The target is a DUF218 domain-containing protein from Cyanophyceae: MTALSGLIGSGCMIFGLPCLPPIIASPSTREPQAILVLGGSPSREKFAAQFALQHPQLPIFVSSGSPEEYAKYVFDRAGVDRSRIHLDYRAVDTVSNFTIMVKELQKRNITDVYVITSDFHMPRALVIGKIVLGSRGIEMYPVTIPSSIKSESPTKSLRDGLRSVFWLVTGS

The starting design is a 75-residue minibinder: MTEREKRRERRRKMYDAYFLYLKVEEAIEKGHHDLHHLLHHVEEYLYKEFGLHPDDLTEESFDKAIEEEEAEDDF

Predicted structure:
Amino acid sequence: MTALSGLIGSGCMIFGLPCLPPIIASPSTREPQAILVLGGSPSREKFAAQFALQHPQLPIFVSSGSPEEYAKYVFDRAGVDRSRIHLDYRAVDTVSNFTIMVKELQKRNITDVYVITSDFHMPRALVIGKIVLGSRGIEMYPVTIPSSIKSESPTKSLRDGLRSVFWLVTGS
Amino acid sequence: MTEREKRRERRRKMYDAYFLYLKVEEAIEKGHHDLHHLLHHVEEYLYKEFGLHPDDLTEESFDKAIEEEEAEDDF
């Protein structure tokens, strides 16, 4: 007889009844389960460290941020437990920040994530993140840091939106 | 190396020099006054290679310099 393990379902309802293998259920709504920091400024990591103190159970992923020694220094001096910190240096642009990290988030059954970046960059990050994370059922919660840098051209957002759709179609 | 890879390597050197600056400064504060000549060399390197003037060098000015370079790189 086919096992019920192939069905997506809630956890057990009643002791002793047949239980479906649970998929870790998302919190019922709107509670982010991780912090994703987009590399490009040490200010983002410094803000993320303070933000992480306000969210003490959340893992922190930094995608192509400052070098490992400097990132560790920033989080250590803020008092953030190093076990929460996941540094990744594979991404080479904003699209790959998301296409790489979506896989890490999926491995942990994360469906809701804070995304930290600077105000000048957030519009492009939103386009890419909505496509890449959204395609995998992950809701993005933008957390914007003020900067003195002029907002990026909308054409970069269009370009990277198209690159994100290409990734969806090809897996590349 | 591509131009993108060269710029990434430049930024890594900038971080390494700034981190060394912080560590040398900390060591001098702890009584290792014989390191003042090293501090001067690191300051000179930061200025000559990256335009980070020692009179204006703060954590905030360093962060801003990195962010400006990253933004120009279209990361």

All structures and binding outcomes here are computed, not measured.

On the binder's first helix, Tyr15, Tyr18, Phe19 and Leu22 cover a target surface around Pro67, Tyr70 and Tyr73. On its third, Glu59 and Asp63 pair with target Lys46. In its tail, Asp74 meets target Arg124, Lys156 and Arg159, while Phe75 rests against target Val92 and Asp93. Each variant alters the working design, the best binder so far.

## Position 68

Q: Is p.Glu68Asn a good idea or a bad idea for binding?

A: A bad idea; predicted binding drops. Glu68, on the third helix, lies against target Ile149, which the shorter asparagine hardly reaches. Binder Asp74 also loses its salt bridge to target Arg124. Side-chain length may matter here.

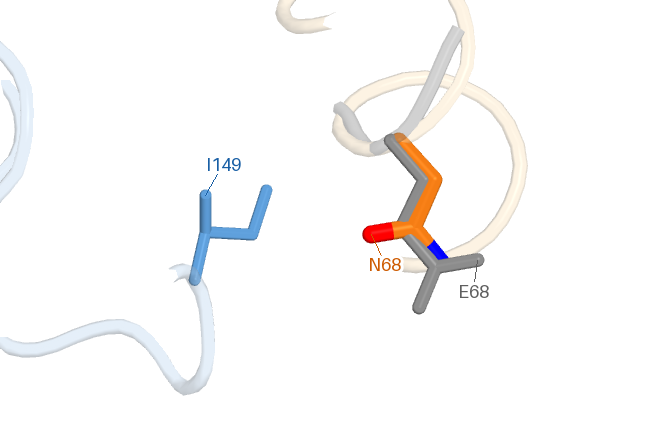
The p.Glu68Asn substitution beside target Ile149, with the old side chain gray, the new one orange and target residues blue. The close-ups each come from a single predicted structure, whose polar contacts are dashed; a bond that most other predictions lack is treated as absent in the text.

## Position 18

Q: After p.Tyr18Leu, does binding go down?

A: Yes, it is predicted to. The first-helix tyrosine packs against target Tyr70, whereas leucine only grazes it, and neighboring Phe19 loses that ring too. An aromatic side chain probably spans the gap better.

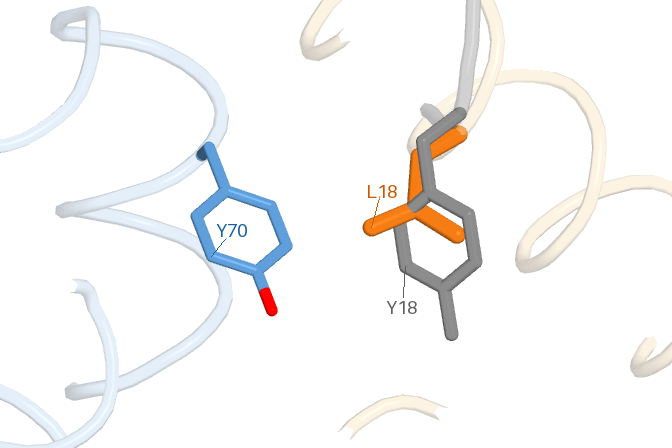
The p.Tyr18Leu substitution beside target Tyr70.

## Positions 59 and 62

Q: Is p.Glu59Gln + p.Phe62Leu an improvement over the working design?

A: No, the prediction is a large step backward. On the third helix, neutral Gln59 still touches target Lys46 but gives up the salt bridges to Lys46 and Arg77. Phe62 brushes target Pro42 and Tyr70; leucine makes no lasting contact. Lost charge pairing is a plausible cause, but the two effects cannot be separated.

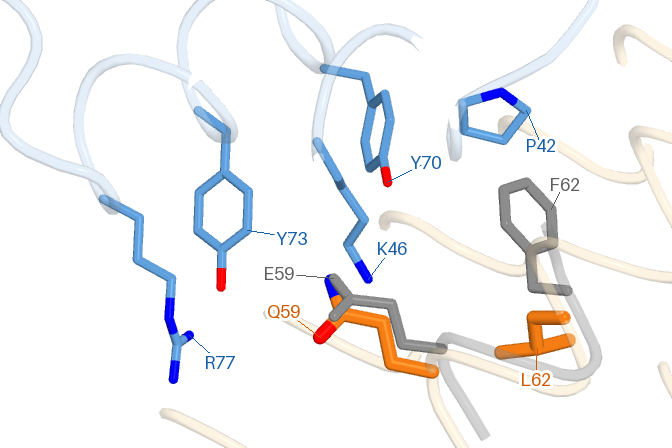
The p.Glu59Gln + p.Phe62Leu pair with target Pro42, Lys46, Tyr70, Tyr73 and Arg77.

## Position 15

Q: Would p.Tyr15Trp disrupt binding?

A: Yes, modelled binding weakens. Tryptophan keeps tyrosine's target partners, Pro42, Ser66, Pro67 and Tyr70, but further along the first helix, Tyr18 loses target Tyr70 and Leu22 loses target Tyr73. The larger ring may prop the helix away.

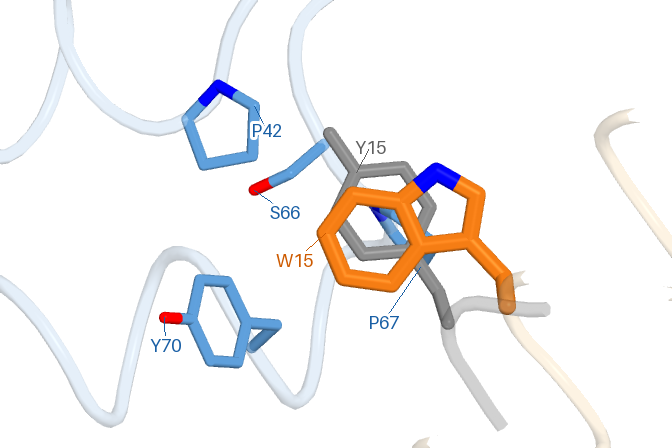
The p.Tyr15Trp substitution among target Pro42, Ser66, Pro67 and Tyr70.

## Position 4

Q: Does p.Arg4Tyr improve affinity?

A: No, predicted affinity is steady, and arginine stays. Early in the first helix, Arg4 hydrogen-bonds to the backbone of target Val92. Tyrosine bonds to the Ala91 backbone instead and packs against Val92, while binder Phe75 loses its backbone-to-backbone bond with target Thr94. Gains and losses seem to cancel.

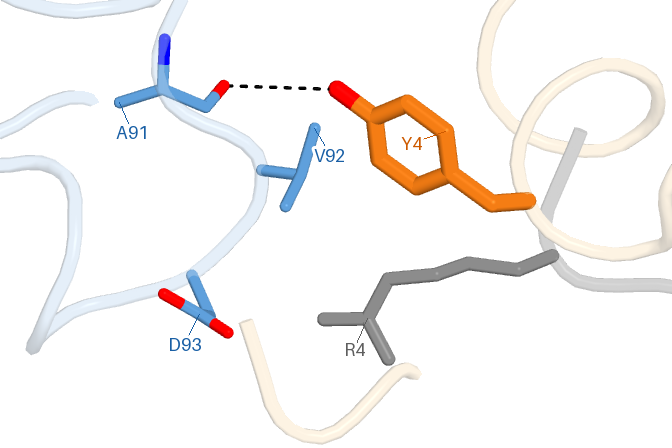
The p.Arg4Tyr substitution near target Ala91, Val92 and Asp93.

## Positions 62 and 75

Q: What about p.Phe62Gly + p.Phe75Asp: good idea or bad?

A: Bad; predicted binding falls sharply, and the binder cannot be placed reliably, so its new contacts are unknown. Glycine removes a ring and may loosen the third helix. Aspartate puts negative charge where the terminal phenylalanine meets target Ser64, Val92 and acidic Asp93. Either could be responsible.

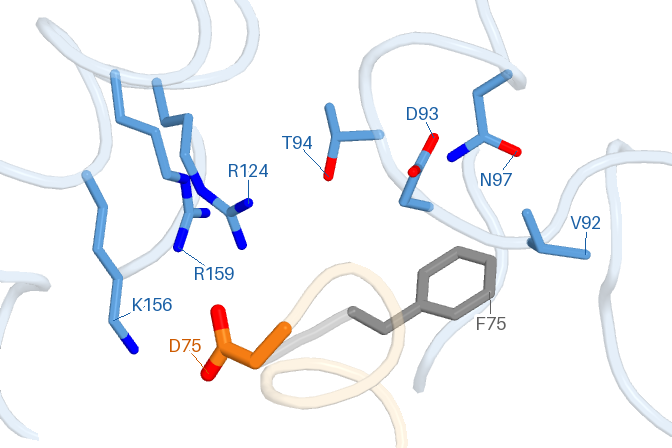
The p.Phe75Asp substitution, overlaid on the earlier design's pose, near target Val92, Asp93, Thr94, Arg124 and Lys156.

## Position 66

Q: Does binding go down after p.Ile66Met?

A: No, it is expected to stay level, and isoleucine remains. Both hydrophobic side chains reach from the third helix to target Pro42, suggesting some freedom of shape. The salt bridge from binder Asp74 to target Arg124 disappears, so losing it need not be costly.

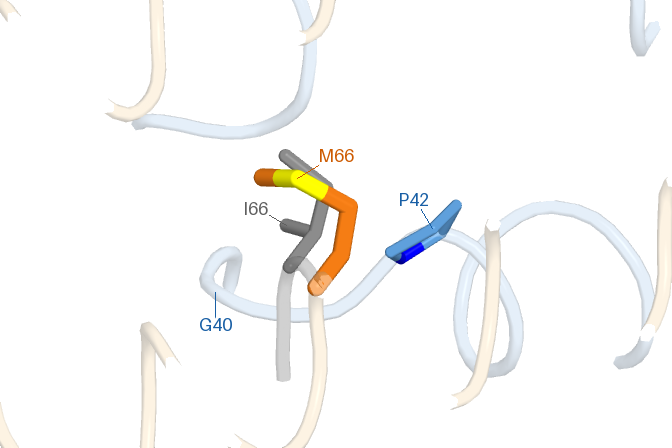
The p.Ile66Met substitution near target Gly40 and Pro42.

## Position 67

Q: Does p.Glu67Arg improve on the working design?

A: No, it is a predicted step backward. Arginine keeps this third-helix position against target Ser41, Phe120 and Ile149 but loses the hydrogen bond to Ser118. Binder Asp63 trades target Lys46 for hydrogen bonds to Ser41 and Ser43, and binder Glu59 releases target Arg77. Reversing the charge seems to unsettle the helix's salt bridges.

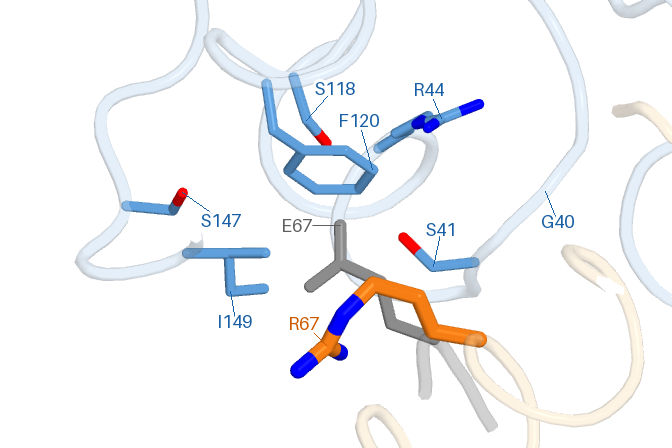
The p.Glu67Arg substitution near target Ser41, Arg44, Ser118, Phe120 and Ile149.

## Position 19

Q: Would p.Phe19Leu disrupt binding?

A: No, it enhances predicted binding and enters the working design. From the first helix, leucine touches the same target residues as phenylalanine: Glu69, Tyr70 and Tyr73. Elsewhere, binder Asp63 gains target Ser43 and binder Phe75 gains target Asn97, though some other packing is lost. The smaller side chain may let the binder settle better.

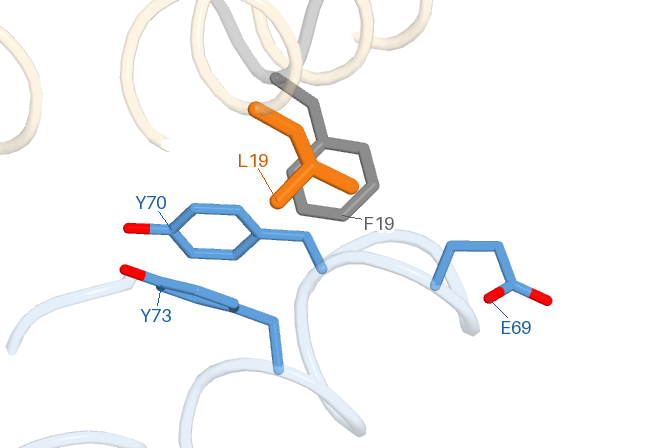
The p.Phe19Leu substitution against target Glu69, Tyr70 and Tyr73.

## Position 26

Q: Can we expect higher affinity from p.Glu26Gly?

A: No, computed affinity drops. Glu26, on the first helix, packs against target Tyr73 and hydrogen-bonds to it; glycine does neither. Leu19 also loses Tyr73, and a new salt bridge from binder Lys23 to target Glu69 apparently cannot compensate.

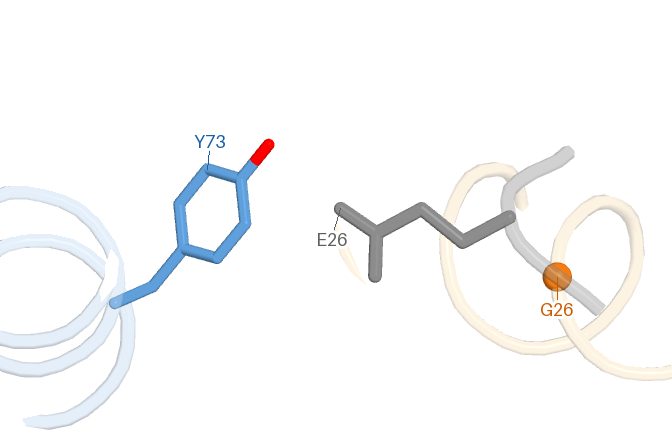
The p.Glu26Gly substitution beside target Tyr73.

## Positions 26 and 67

Q: Is p.Glu26His + p.Glu67Lys good or bad for binding?

A: Bad; predicted binding drops steeply. His26 leaves target Tyr73 to hydrogen-bond with Arg77. Lys67 retains target Phe120 but brings positive charge close to Arg44, and binder Asp63 loses its salt bridge to target Lys46. Repulsion would fit the arginine result at 67, although histidine may share the blame.

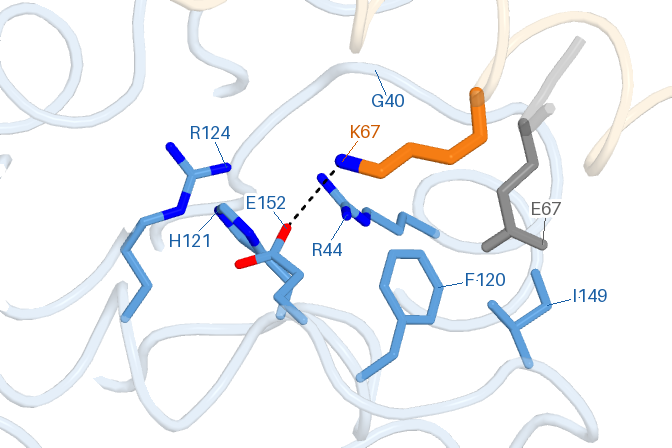
The p.Glu67Lys substitution near target Arg44, Phe120, His121, Arg124 and Ile149.

## Positions 59 and 63

Q: With p.Glu59Asp + p.Asp63His, does binding go down?

A: No, predicted binding rises, and both are carried forward. Asp59 preserves the salt bridges to target Lys46 and Arg77 and adds packing against Lys46. His63 gives up its position's salt bridge but packs against target Pro42, Ser43 and Lys46 and hydrogen-bonds to Tyr70. Binder Phe62 now rests on Tyr70 too. The third helix may fit more snugly, though neither substitution can claim the credit alone.

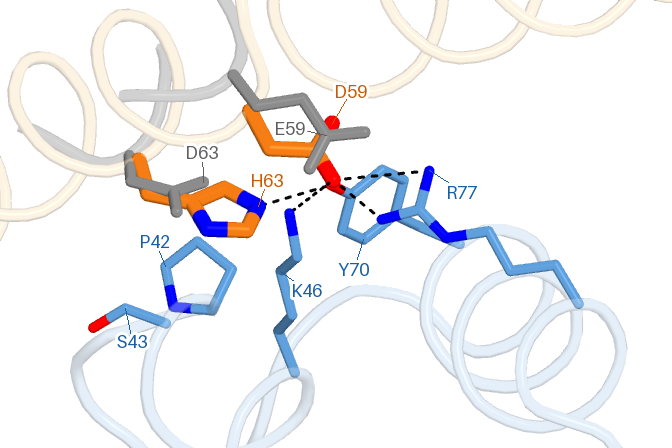
The p.Glu59Asp + p.Asp63His pair with target Pro42, Ser43, Lys46, Tyr70 and Arg77.

## Position 70

Q: Is p.Glu70Gly an improvement over the working design?

A: Yes, a predicted improvement, and it is kept. The third-helix glutamate lies against target Gly40; glycine has no stable contact. Binder Tyr15 and Glu26 gain hydrogen bonds to target Ser66 and Tyr73 respectively, while binder His63 loses its bond to target Tyr70. Removing the side chain may relieve crowding, but the local contacts offer no clear explanation.

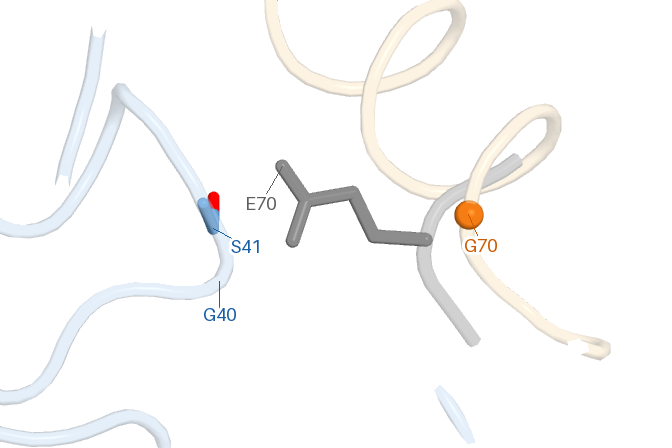
The p.Glu70Gly substitution near target Gly40 and Ser41.

## Position 62

Q: Would p.Phe62Tyr disrupt binding?

A: Yes, modelled binding suffers badly. Both rings pack against target Tyr70, and the variant even adds hydrogen bonds, from binder His63 to target Tyr70 and binder Asp74 to target Thr94. The contacts do not explain the loss; perhaps the hydroxyl is hard to accommodate.

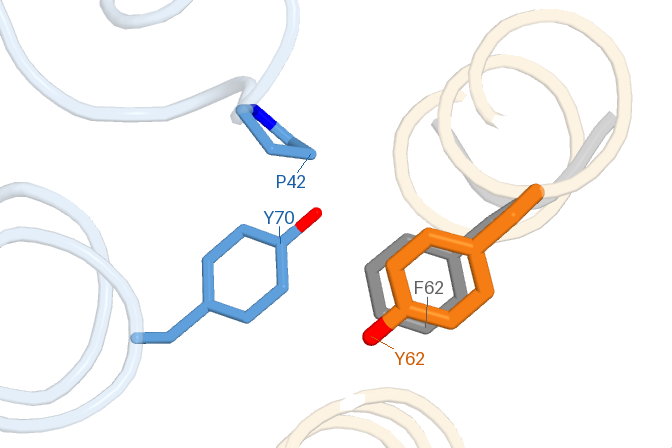
The p.Phe62Tyr substitution near target Pro42 and Tyr70.

## Position 12

Q: Does p.Arg12Met raise affinity?

A: No, predicted affinity holds steady, so arginine stays. In the working design, this first-helix arginine has no persistent target contact. Methionine reaches target Pro67, but that extra packing appears to add little.

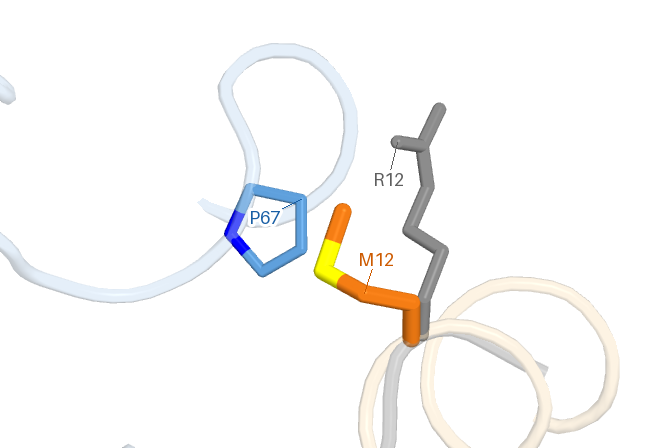
The p.Arg12Met substitution beside target Pro67.

## What this target wants

The best design carries p.Phe19Leu + p.Glu59Asp + p.Asp63His + p.Glu70Gly: MTEREKRRERRRKMYDAYLLYLKVEEAIEKGHHDLHHLLHHVEEYLYKEFGLHPDDLTDESFHKAIEEEGAEDDF

Its predicted binding is far better than the start's, with a confidently modelled interface.

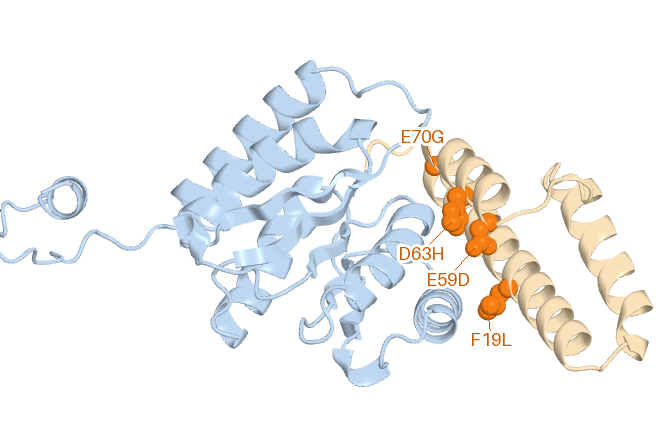
The final complex, with the target pale blue, the binder pale orange and side chains that differ from the start as orange spheres.

On the binder's first helix, the predictions favor tyrosines at 15 and 18 and leucine at 19, covering the surface around target Tyr70, with Glu26 hydrogen-bonding to target Tyr73. On the third, they favor Asp59 facing target Lys46 and Arg77, together with His63 against target Pro42. They also prefer phenylalanine at 62, glutamates at 67 and 68, and glycine at 70. In the tail, Asp74 pairs with target Lys156 and Arg159, and Phe75 packs against target Val92, though neither is tested alone. Positions 4, 12 and 66 tolerate the alternatives tried.

The predictions argue against extra bulk at 15, shorter side chains at 18 and 68, glycine at 26, a hydroxyl on the ring at 62, and positive charge at 67.